The target is a bacterial phosphotransferase system (PTS) lactose/cellobiose-specific IIA subunit.

Target sequence: MTYDELSEYAMQIIANSGMSRSSSMQAIQFAKKGNFEKVEECMKEADKYFLEAHEIQTDLIVKETSSEEKIILNLIMVHAQDHLTMALLTKDLAKEIIELHKK

Starting minibinder sequence: GARAALRALGSKEVVERMFEILLETLADLHREVTAEIRALERGEGAEGMTEEERRAEIRALRTERREIRRLTRKARRTLREVRAQ

Here is the predicted structure of the unmutated complex.
């Protein structure tokens, strides 16, 4: 896998993770307004984008285990993993915050 | 490219936002790497390194920063192309 190929995967992880985080934050704003139909829509989007980012990571693991050639990480991919983790955390915290606003 | 991004993601607005997020991240990475290079140039964080090891680390970081700049230019071109669709 070339540096550019790995960087394209990393950029897709970053972009999808960011979209997931944005959707989670938007869901919190709708919960503050009492619009729980929109909350549900935003959290479905957050789940969708997180799953897309996670699937890209999974595809890299499959390629490494299915190939004689090792994948050599670059700095951009290291940071992409941080963004994936942040997206998951943001989504989980958003769920808790939304529940507080249902009371 | 722009056409591949639009096919995969389905809307101009989603692709524009994704590339904005990407450009923000690349800018943050550029600042972080630059700060690390400057710290090593001053000898900070180089405890236990030989001069050769320190210089090698600076060279590796400069290589990474150059690639980050290249990817930033590529992402900007793609965003312009998407906006022109």
């Amino acid at each position: 896998m070339t540096y550019d190929e790995l960087s394209e995967y990393a950029m897709q992880i970053i972009a999808n993770s960011g979209m997931s985080r944005s959707s989670s934050m938007q869901a919190i704003q709708f919960a503050k307004k009492g619009n729980f139909e929109k909350v549900e829509e935003c959290m479905k989007e957050a789940d969708k984008y997180f799953l897309e980012a996670h699937e890209i990571q999974t595809d890299l693991i499959v390629k490494e285990t299915s190939s004689e050639e090792k994948i050599i990480l670059n700095l951009i991919m290291v940071h992409a993993q941080d963004h994936l983790t942040m997206a998951l955390l943001t989504k989980d915290l958003a769920k808790e915050i939304i529940e507080l606003h249902k009371k | 490219g722009a056409r591949a991004a639009l096919r995969a993601l389905g809307s101009k607005e989603v692709v524009e936002r994704m590339f904005e997020i990407l450009l923000e991240t690349l800018a943050d990475l550029h600042r972080e790497v630059t700060a690390e290079i400057r710290a090593l140039e001053r000898g900070e964080g180089a405890e236990g390194m030989t001069e050769e090891e320190r210089r090698a680390e600076i060279r590796a970081l400069r290589t990474e920063r150059r690639e980050i700049r290249r990817l930033t230019r590529k992402a900007r071109r793609t965003l312009r192309e998407v906006r022109a669709q």

All structures and all changes in binding described here come from computation, not from measurement.

## Design 1: position 71

Replacing L to K at position 71 of the starting binder lowers predicted affinity. The leucine, on helix 3, only grazes target Y3, S7, M11 and I76, and with lysine the complex cannot be modelled reliably. A charge is probably unwelcome in these largely nonpolar surroundings. The starting sequence remains the running best.

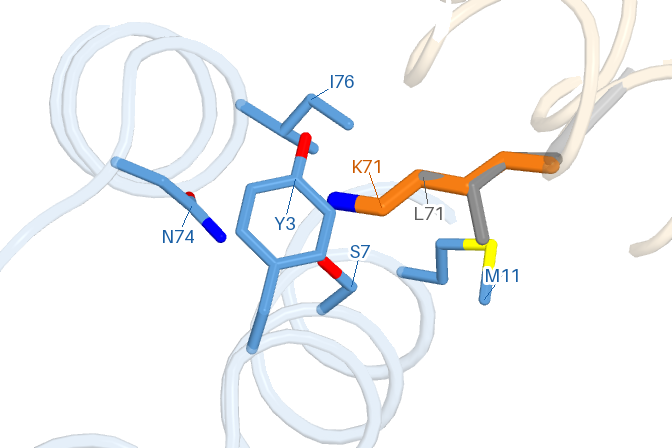
L to K at position 71, overlaid on the earlier pose, with the old side chain gray, the new one orange, and target Y3, S7, M11, N74 and I76 blue. Throughout, dashed lines are the polar contacts of just the one model drawn; some don't hold up in repeat predictions, and the text doesn't count them.

## Design 2: positions 25, 29 and 64

The combination of T to Y at position 25, L to Y at position 29 and E to Y at position 64 is disfavored by the calculation. On binder helix 2, T25 rests against target I14 and H83, and L29 against target I76; on helix 3, E64 hydrogen-bonds to the backbone of target L75. The variant has no dependable binding mode. Three aromatic rings may crowd the interface, but none can be blamed individually.

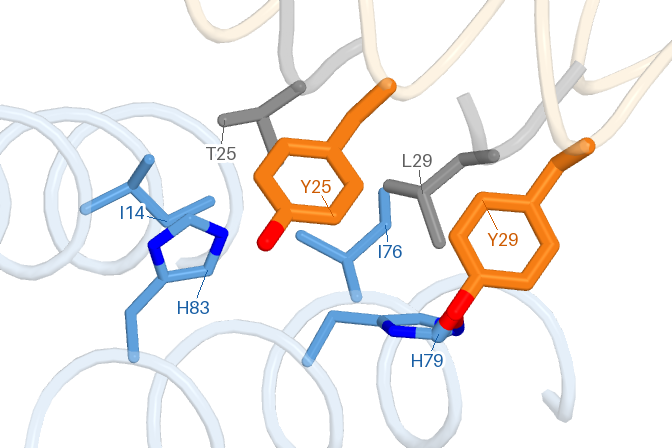
T to Y at position 25 and L to Y at position 29, with target I14, I76, H79 and H83.

## Design 3: position 25

T to S at position 25 gives a far better predicted binder. Threonine touches target I14 and H83 without hydrogen-bonding to the target. Serine stays against H83 and forms hydrogen bonds to both target H79 and H83, including a backbone hydrogen bond with H79. Removing the methyl group plausibly lets the hydroxyl settle where it can reach the histidines. This design becomes the running best.

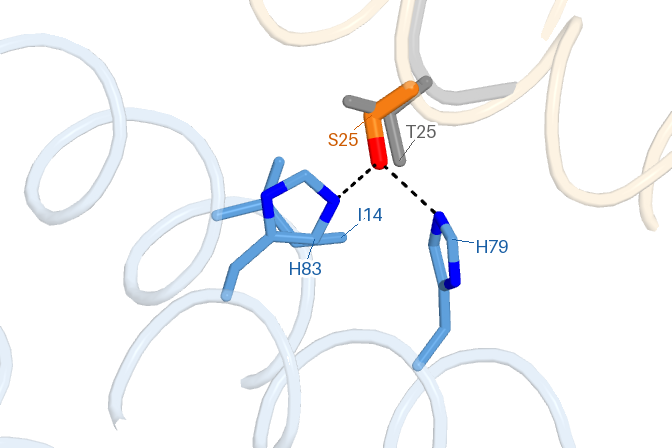
T to S at position 25, with target I14, H79 and H83.

## Design 4: position 5

With A to W at position 5, predicted affinity falls. The alanine, on binder helix 1, has no persistent contact with the target, whereas tryptophan lies against target Q12. That added contact does not explain the decline, and the replacement is dropped.

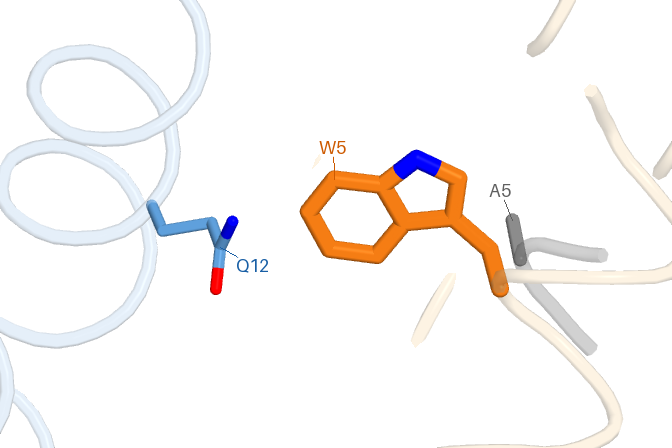
A to W at position 5, with target Q12.

## Design 5: positions 22, 61 and 68

L to F at position 22, L to V at position 61 and I to L at position 68 together make a far poorer predicted binder. Binder residue 22 still meets target M11 and I14, residue 68 still meets target I76, and residue 61 gives up a marginal contact with target L75.

Helix 2 picks up contacts with target I14 and I76, but binder E64 loses its hydrogen bonds to target Y3 and the L75 backbone. A shift of helix 3 may be the cost, although the responsible replacement is not isolated.

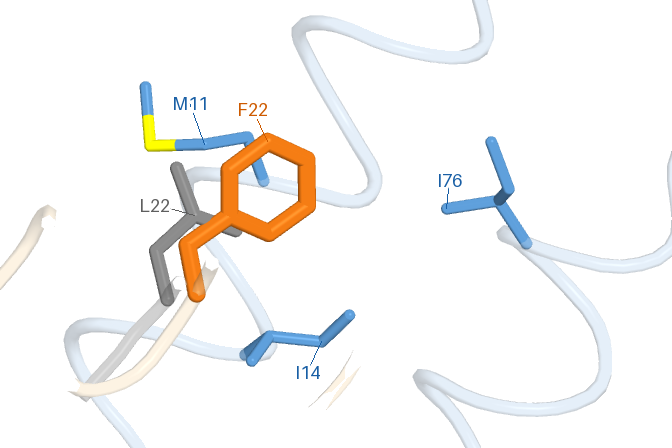
L to F at position 22, with target M11, I14 and I76.

## Design 6: position 22

Predicted affinity rises with L to I at position 22. This helix 2 side chain keeps its contact with target M11 and exchanges target I14 for A15. Binder I21 and S25 now reach target I14, and binder L26 reaches target I76. The β-branched isomer seems to let the surrounding helix sit more snugly. The running best now carries S25 and I22.

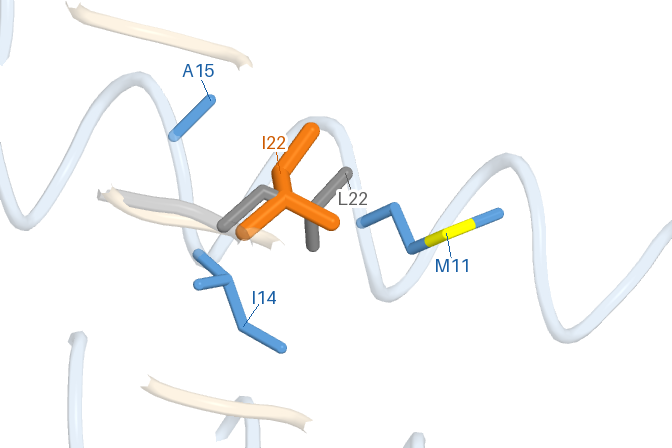
L to I at position 22, with target M11, I14 and A15.

## Design 7: positions 14, 25 and 64

A design with V to M at position 14, S to W at position 25 and E to N at position 64 is strongly disfavored by the calculation. No trustworthy complex emerges. In the running best, V14 is peripheral, while S25 hydrogen-bonds to target H79 and H83, and E64 to target Y3 and L75. Tryptophan lacks the small hydroxyl and asparagine is shorter than glutamate, so both polar anchors may be disrupted.

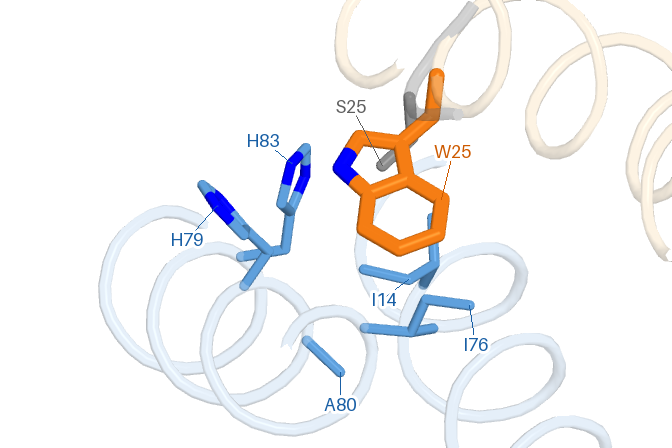
S to W at position 25, with target I14, I76, H79, A80 and H83.

## Design 8: positions 14, 67 and 70

With V to I at position 14, E to I at position 67 and R to N at position 70, predicted affinity falls sharply. Binder residue 14 still skims target M19 and Y49. Residue 67 stays against target Y3 and no longer places a negative charge near target D4. However, the salt bridge from binder R70 to D4 disappears, and binder L29 parts from target L75. The lost ion pair is a likely contributor, though this design cannot establish its share.

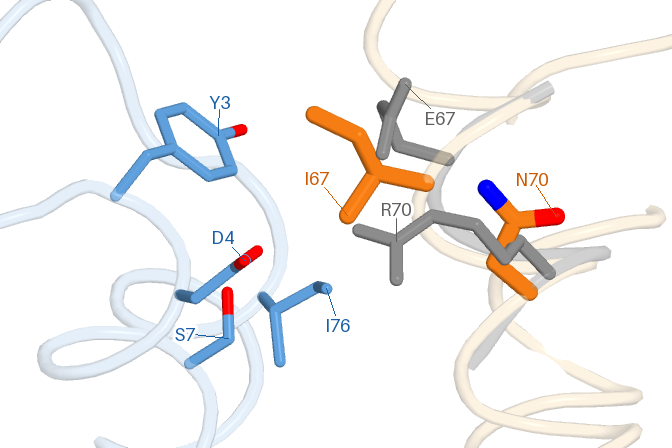
E to I at position 67 and R to N at position 70, with target Y3, D4, S7 and I76.

## Design 9: position 26

L to Y at position 26 yields a poorer predicted binder. Either side chain contacts target I76 from helix 2. With tyrosine, binder F19 meets target M11 while binder L29 loses target L75, suggesting that the larger ring nudges the helix out of its preferred position. Leucine is retained.

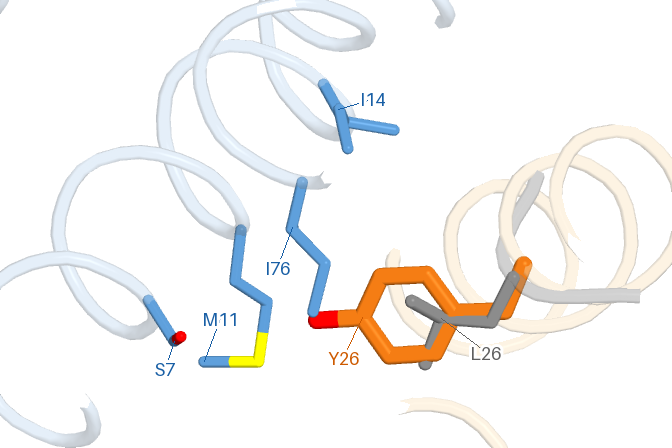
L to Y at position 26, with target S7, M11, I14 and I76.

## Design 10: positions 14, 17 and 21

V to Y at position 14, R to M at position 17 and I to N at position 21 jointly cause a large fall in predicted affinity. In the running best, these helix 2 residues lie around target M19, with I21 also covering target I14 and G18. The variant cannot be placed on the target with confidence. A polar amide over this nonpolar patch is one possible cause, but the other two replacements may also matter.

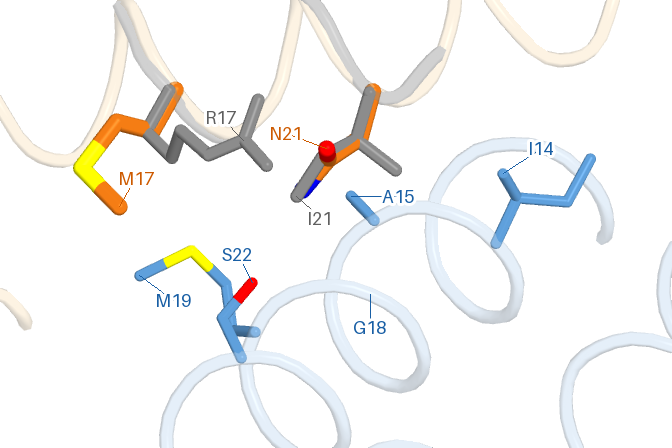
I to N at position 21 and R to M at position 17, with target I14, A15, G18, M19 and S22.

## Design 11: position 22

I to V at position 22 leaves predicted affinity essentially unchanged. Valine touches target M11 and A15 just as isoleucine does, so a compact, β-branched shape appears to matter more than the extra carbon. The running best keeps I22.

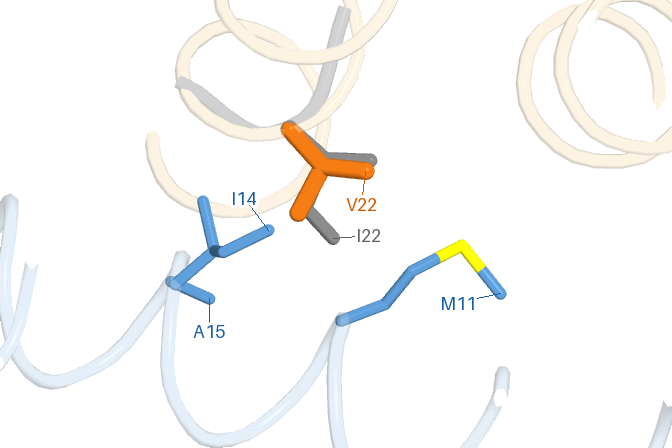
I to V at position 22, with target M11, I14 and A15.

## Design 12: positions 29, 70 and 71

Combining L to F at position 29, R to M at position 70 and L to V at position 71 produces a far poorer predicted binder. Binder F29 preserves the contacts with target L75, I76 and H79, and V71 settles against target M11 and I76. M70, however, cannot form the salt bridge to target D4, and binder S25, L26 and E64 lose packing against target I14, I76 and Y3, respectively. These losses apparently outweigh the new contacts.

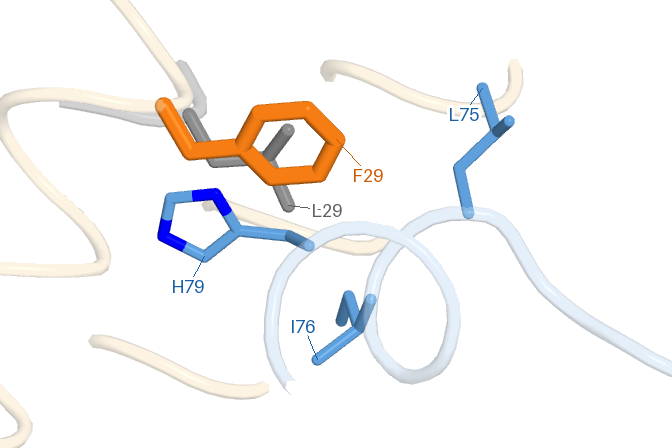
L to F at position 29, with target L75, I76 and H79.

## Design 13: position 8

A to R at position 8 is neither favored nor disfavored by the calculation. In this design the arginine on helix 1, like the alanine before it, finds no stable partner on the target, consistent with the neutral result. The running best is unchanged.

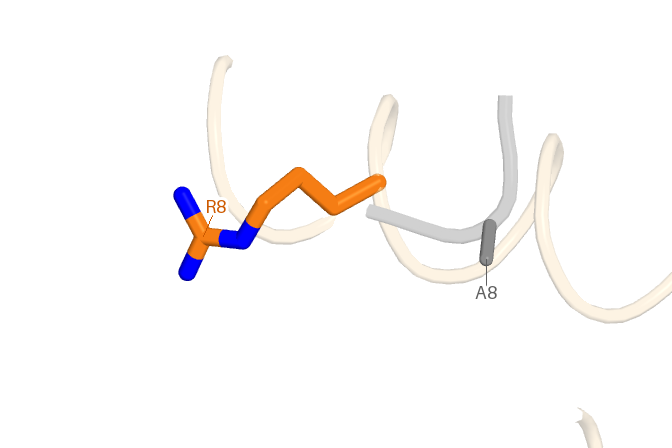
A to R at position 8, with the old binder overlaid on the new pose and no target residue near enough to draw.

## Design 14: position 67

With E to N at position 67, predicted affinity stays about level. Asparagine maintains the contact with target Y3 and removes the like charge beside target D4. Any repulsion there is therefore probably minor, and E67 stays in the running best.

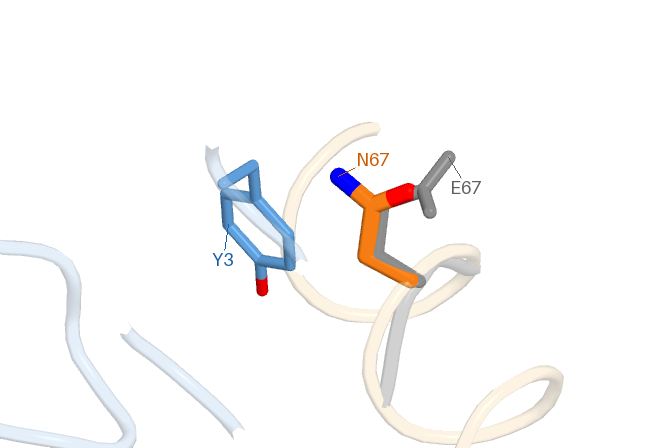
E to N at position 67, with target Y3.

## Design 15: position 5

A to W at position 5, now made in a binder carrying I22, has little effect on predicted affinity. Tryptophan again lies against target Q12, and binder L71 gains a contact with target I76. The same replacement is disfavored in design 4, so the added surface brings no benefit in either background. It is not carried forward.

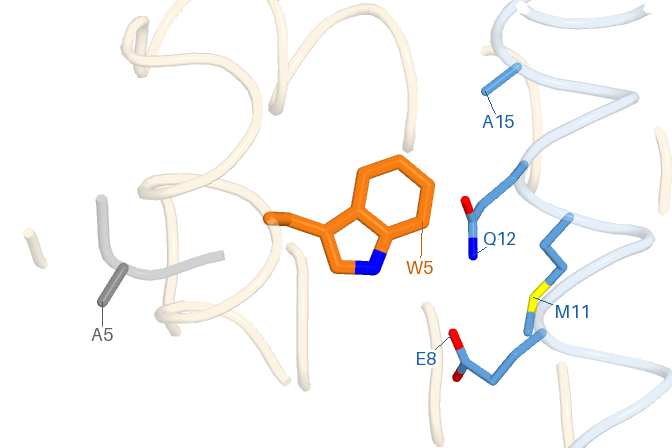
A to W at position 5, with the old binder overlaid on the new pose and target E8, M11, Q12 and A15 shown.

## Design 16: position 70

R to M at position 70 is disfavored by the calculation. The salt bridge to target D4 is lost, and methionine makes no lasting contact in its place. Binder L71 gains target S7 and I76, while binder L26 loses I76. This single replacement supports a role for the positive charge, whose removal may also explain part of the larger declines in designs 8 and 12.

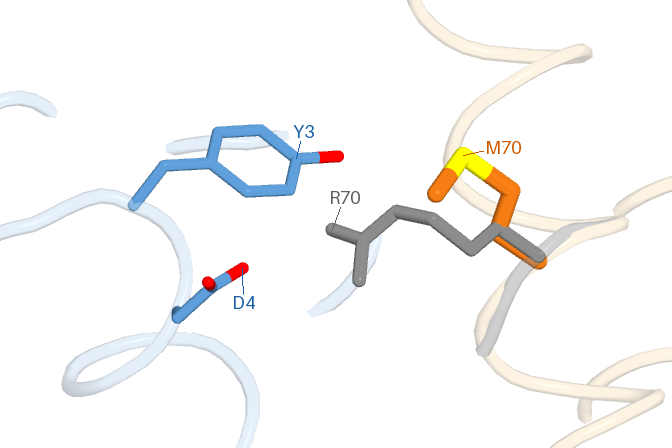
R to M at position 70, with target Y3 and D4.

## Design 17: position 22

Predicted affinity falls steeply with I to W at position 22. The indole keeps target M11 but leaves A15 for target I14 and I76, and binder S25 no longer nestles against target H83. Bulk here probably disturbs the neighbouring histidine site. That reading also fits the poor showing of the phenylalanine-containing design 5 and the preference for isoleucine or valine over leucine.

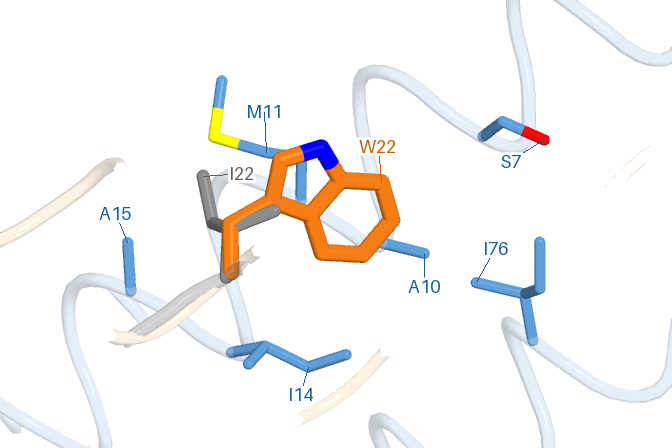
I to W at position 22, with target S7, A10, M11, I14, A15 and I76.

## Design 18: positions 21, 67 and 71

I to L at position 21, E to I at position 67 and L to N at position 71 result in a far poorer predicted binder. Binder L21 retains target G18 and M19 but no longer reaches I14. I67 remains against target Y3, and N71 brings a polar amide up to the nonpolar target M11 and I76. Binder E64 gains target N74 but loses Y3, including the hydrogen bond. Several of these changes could contribute, and the running best stands.

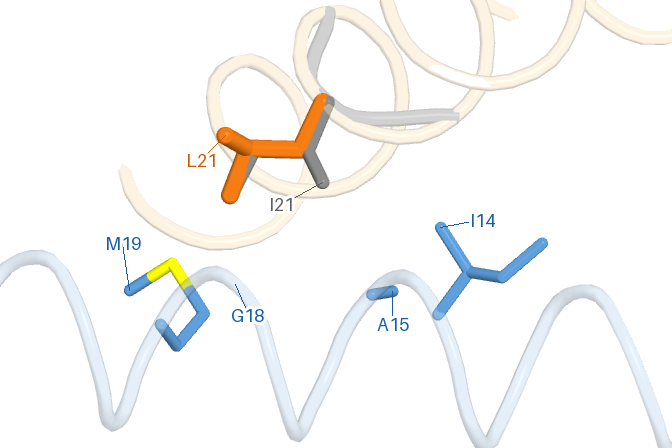
I to L at position 21, with target I14, A15, G18 and M19.

## Design 19: positions 8, 9 and 60

The set of A to R at position 8, L to Y at position 9 and A to Y at position 60 is favored by the calculation. None of the original residues engages the target consistently. From binder helix 1, R8 now hydrogen-bonds to target Q12 and Y9 to target N16, while Y60 on helix 3 leans on target L75.

The gain plausibly comes from widening the interface while preserving its centre. R8 alone is neutral in design 13, so one or both tyrosines seem necessary, but their contributions are not separated. All three replacements are kept.

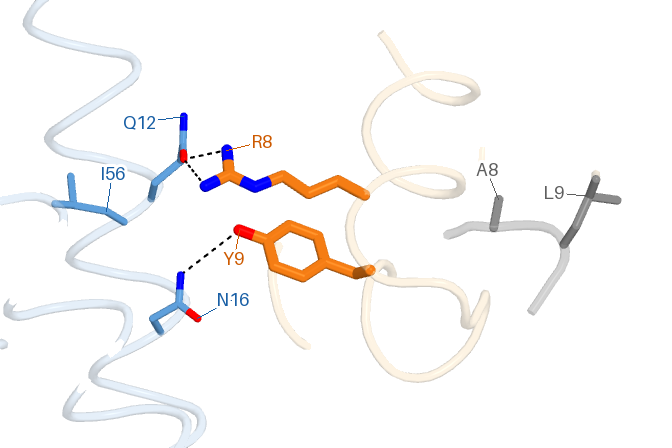
A to R at position 8 and L to Y at position 9, with the old binder overlaid on the new pose and target Q12, N16 and I56 shown.

## Overall best design

Design 19 ranks highest and is a far better predicted binder than the starting sequence, from which it differs by R8, Y9, I22, S25 and Y60. Its interface is modelled with confidence.

Final sequence: GARAALRRYGSKEVVERMFEIILESLADLHREVTAEIRALERGEGAEGMTEEERRAEIRYLRTERREIRRLTRKARRTLREVRAQ

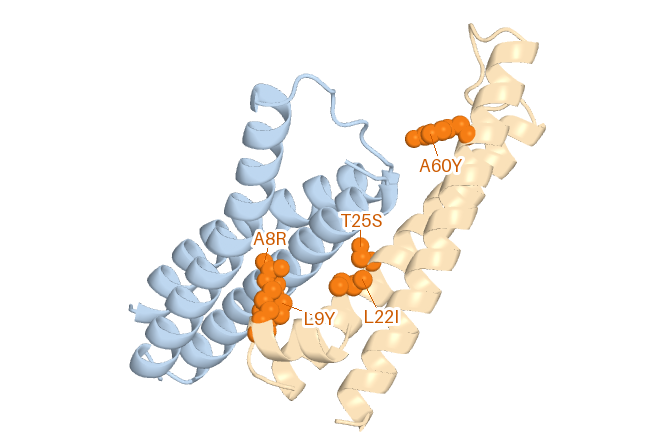
The whole final complex, with the target pale blue, the binder pale orange and the side chains that differ from the start as orange spheres.

## What the predictions favor

Binder helix 2 carries the centre of the interface. The predictions favor serine at position 25, where a small hydroxyl can hydrogen-bond to target H79 and H83, and isoleucine or valine at position 22, against target M11 and A15. Around these, the best design keeps nonpolar side chains: M18 and I21 over the target surface from I14 to M19, and L26 and L29 against target I76.

On helix 3, arginine is favored at position 70, opposite target D4. Binder E64 hydrogen-bonds to target Y3 and the L75 backbone and appears worth preserving, although it is never replaced alone. Position 67 tolerates asparagine. At the margins, R8, Y9 and Y60 are favored as a group, reaching target Q12, N16 and L75.

The predictions argue against tryptophan at binder position 22, tyrosine at 26, loss of the charge at 70 and lysine at 71, and they show no advantage for tryptophan at 5. Aromatic residues at 25 or 29 and asparagine at 21 or 71 are also suspect, though only on the evidence of combined replacements. Overall, the calculations favor compact side chains at the centre of the interface, with hydrogen-bonding and charged groups placed where the target offers a partner.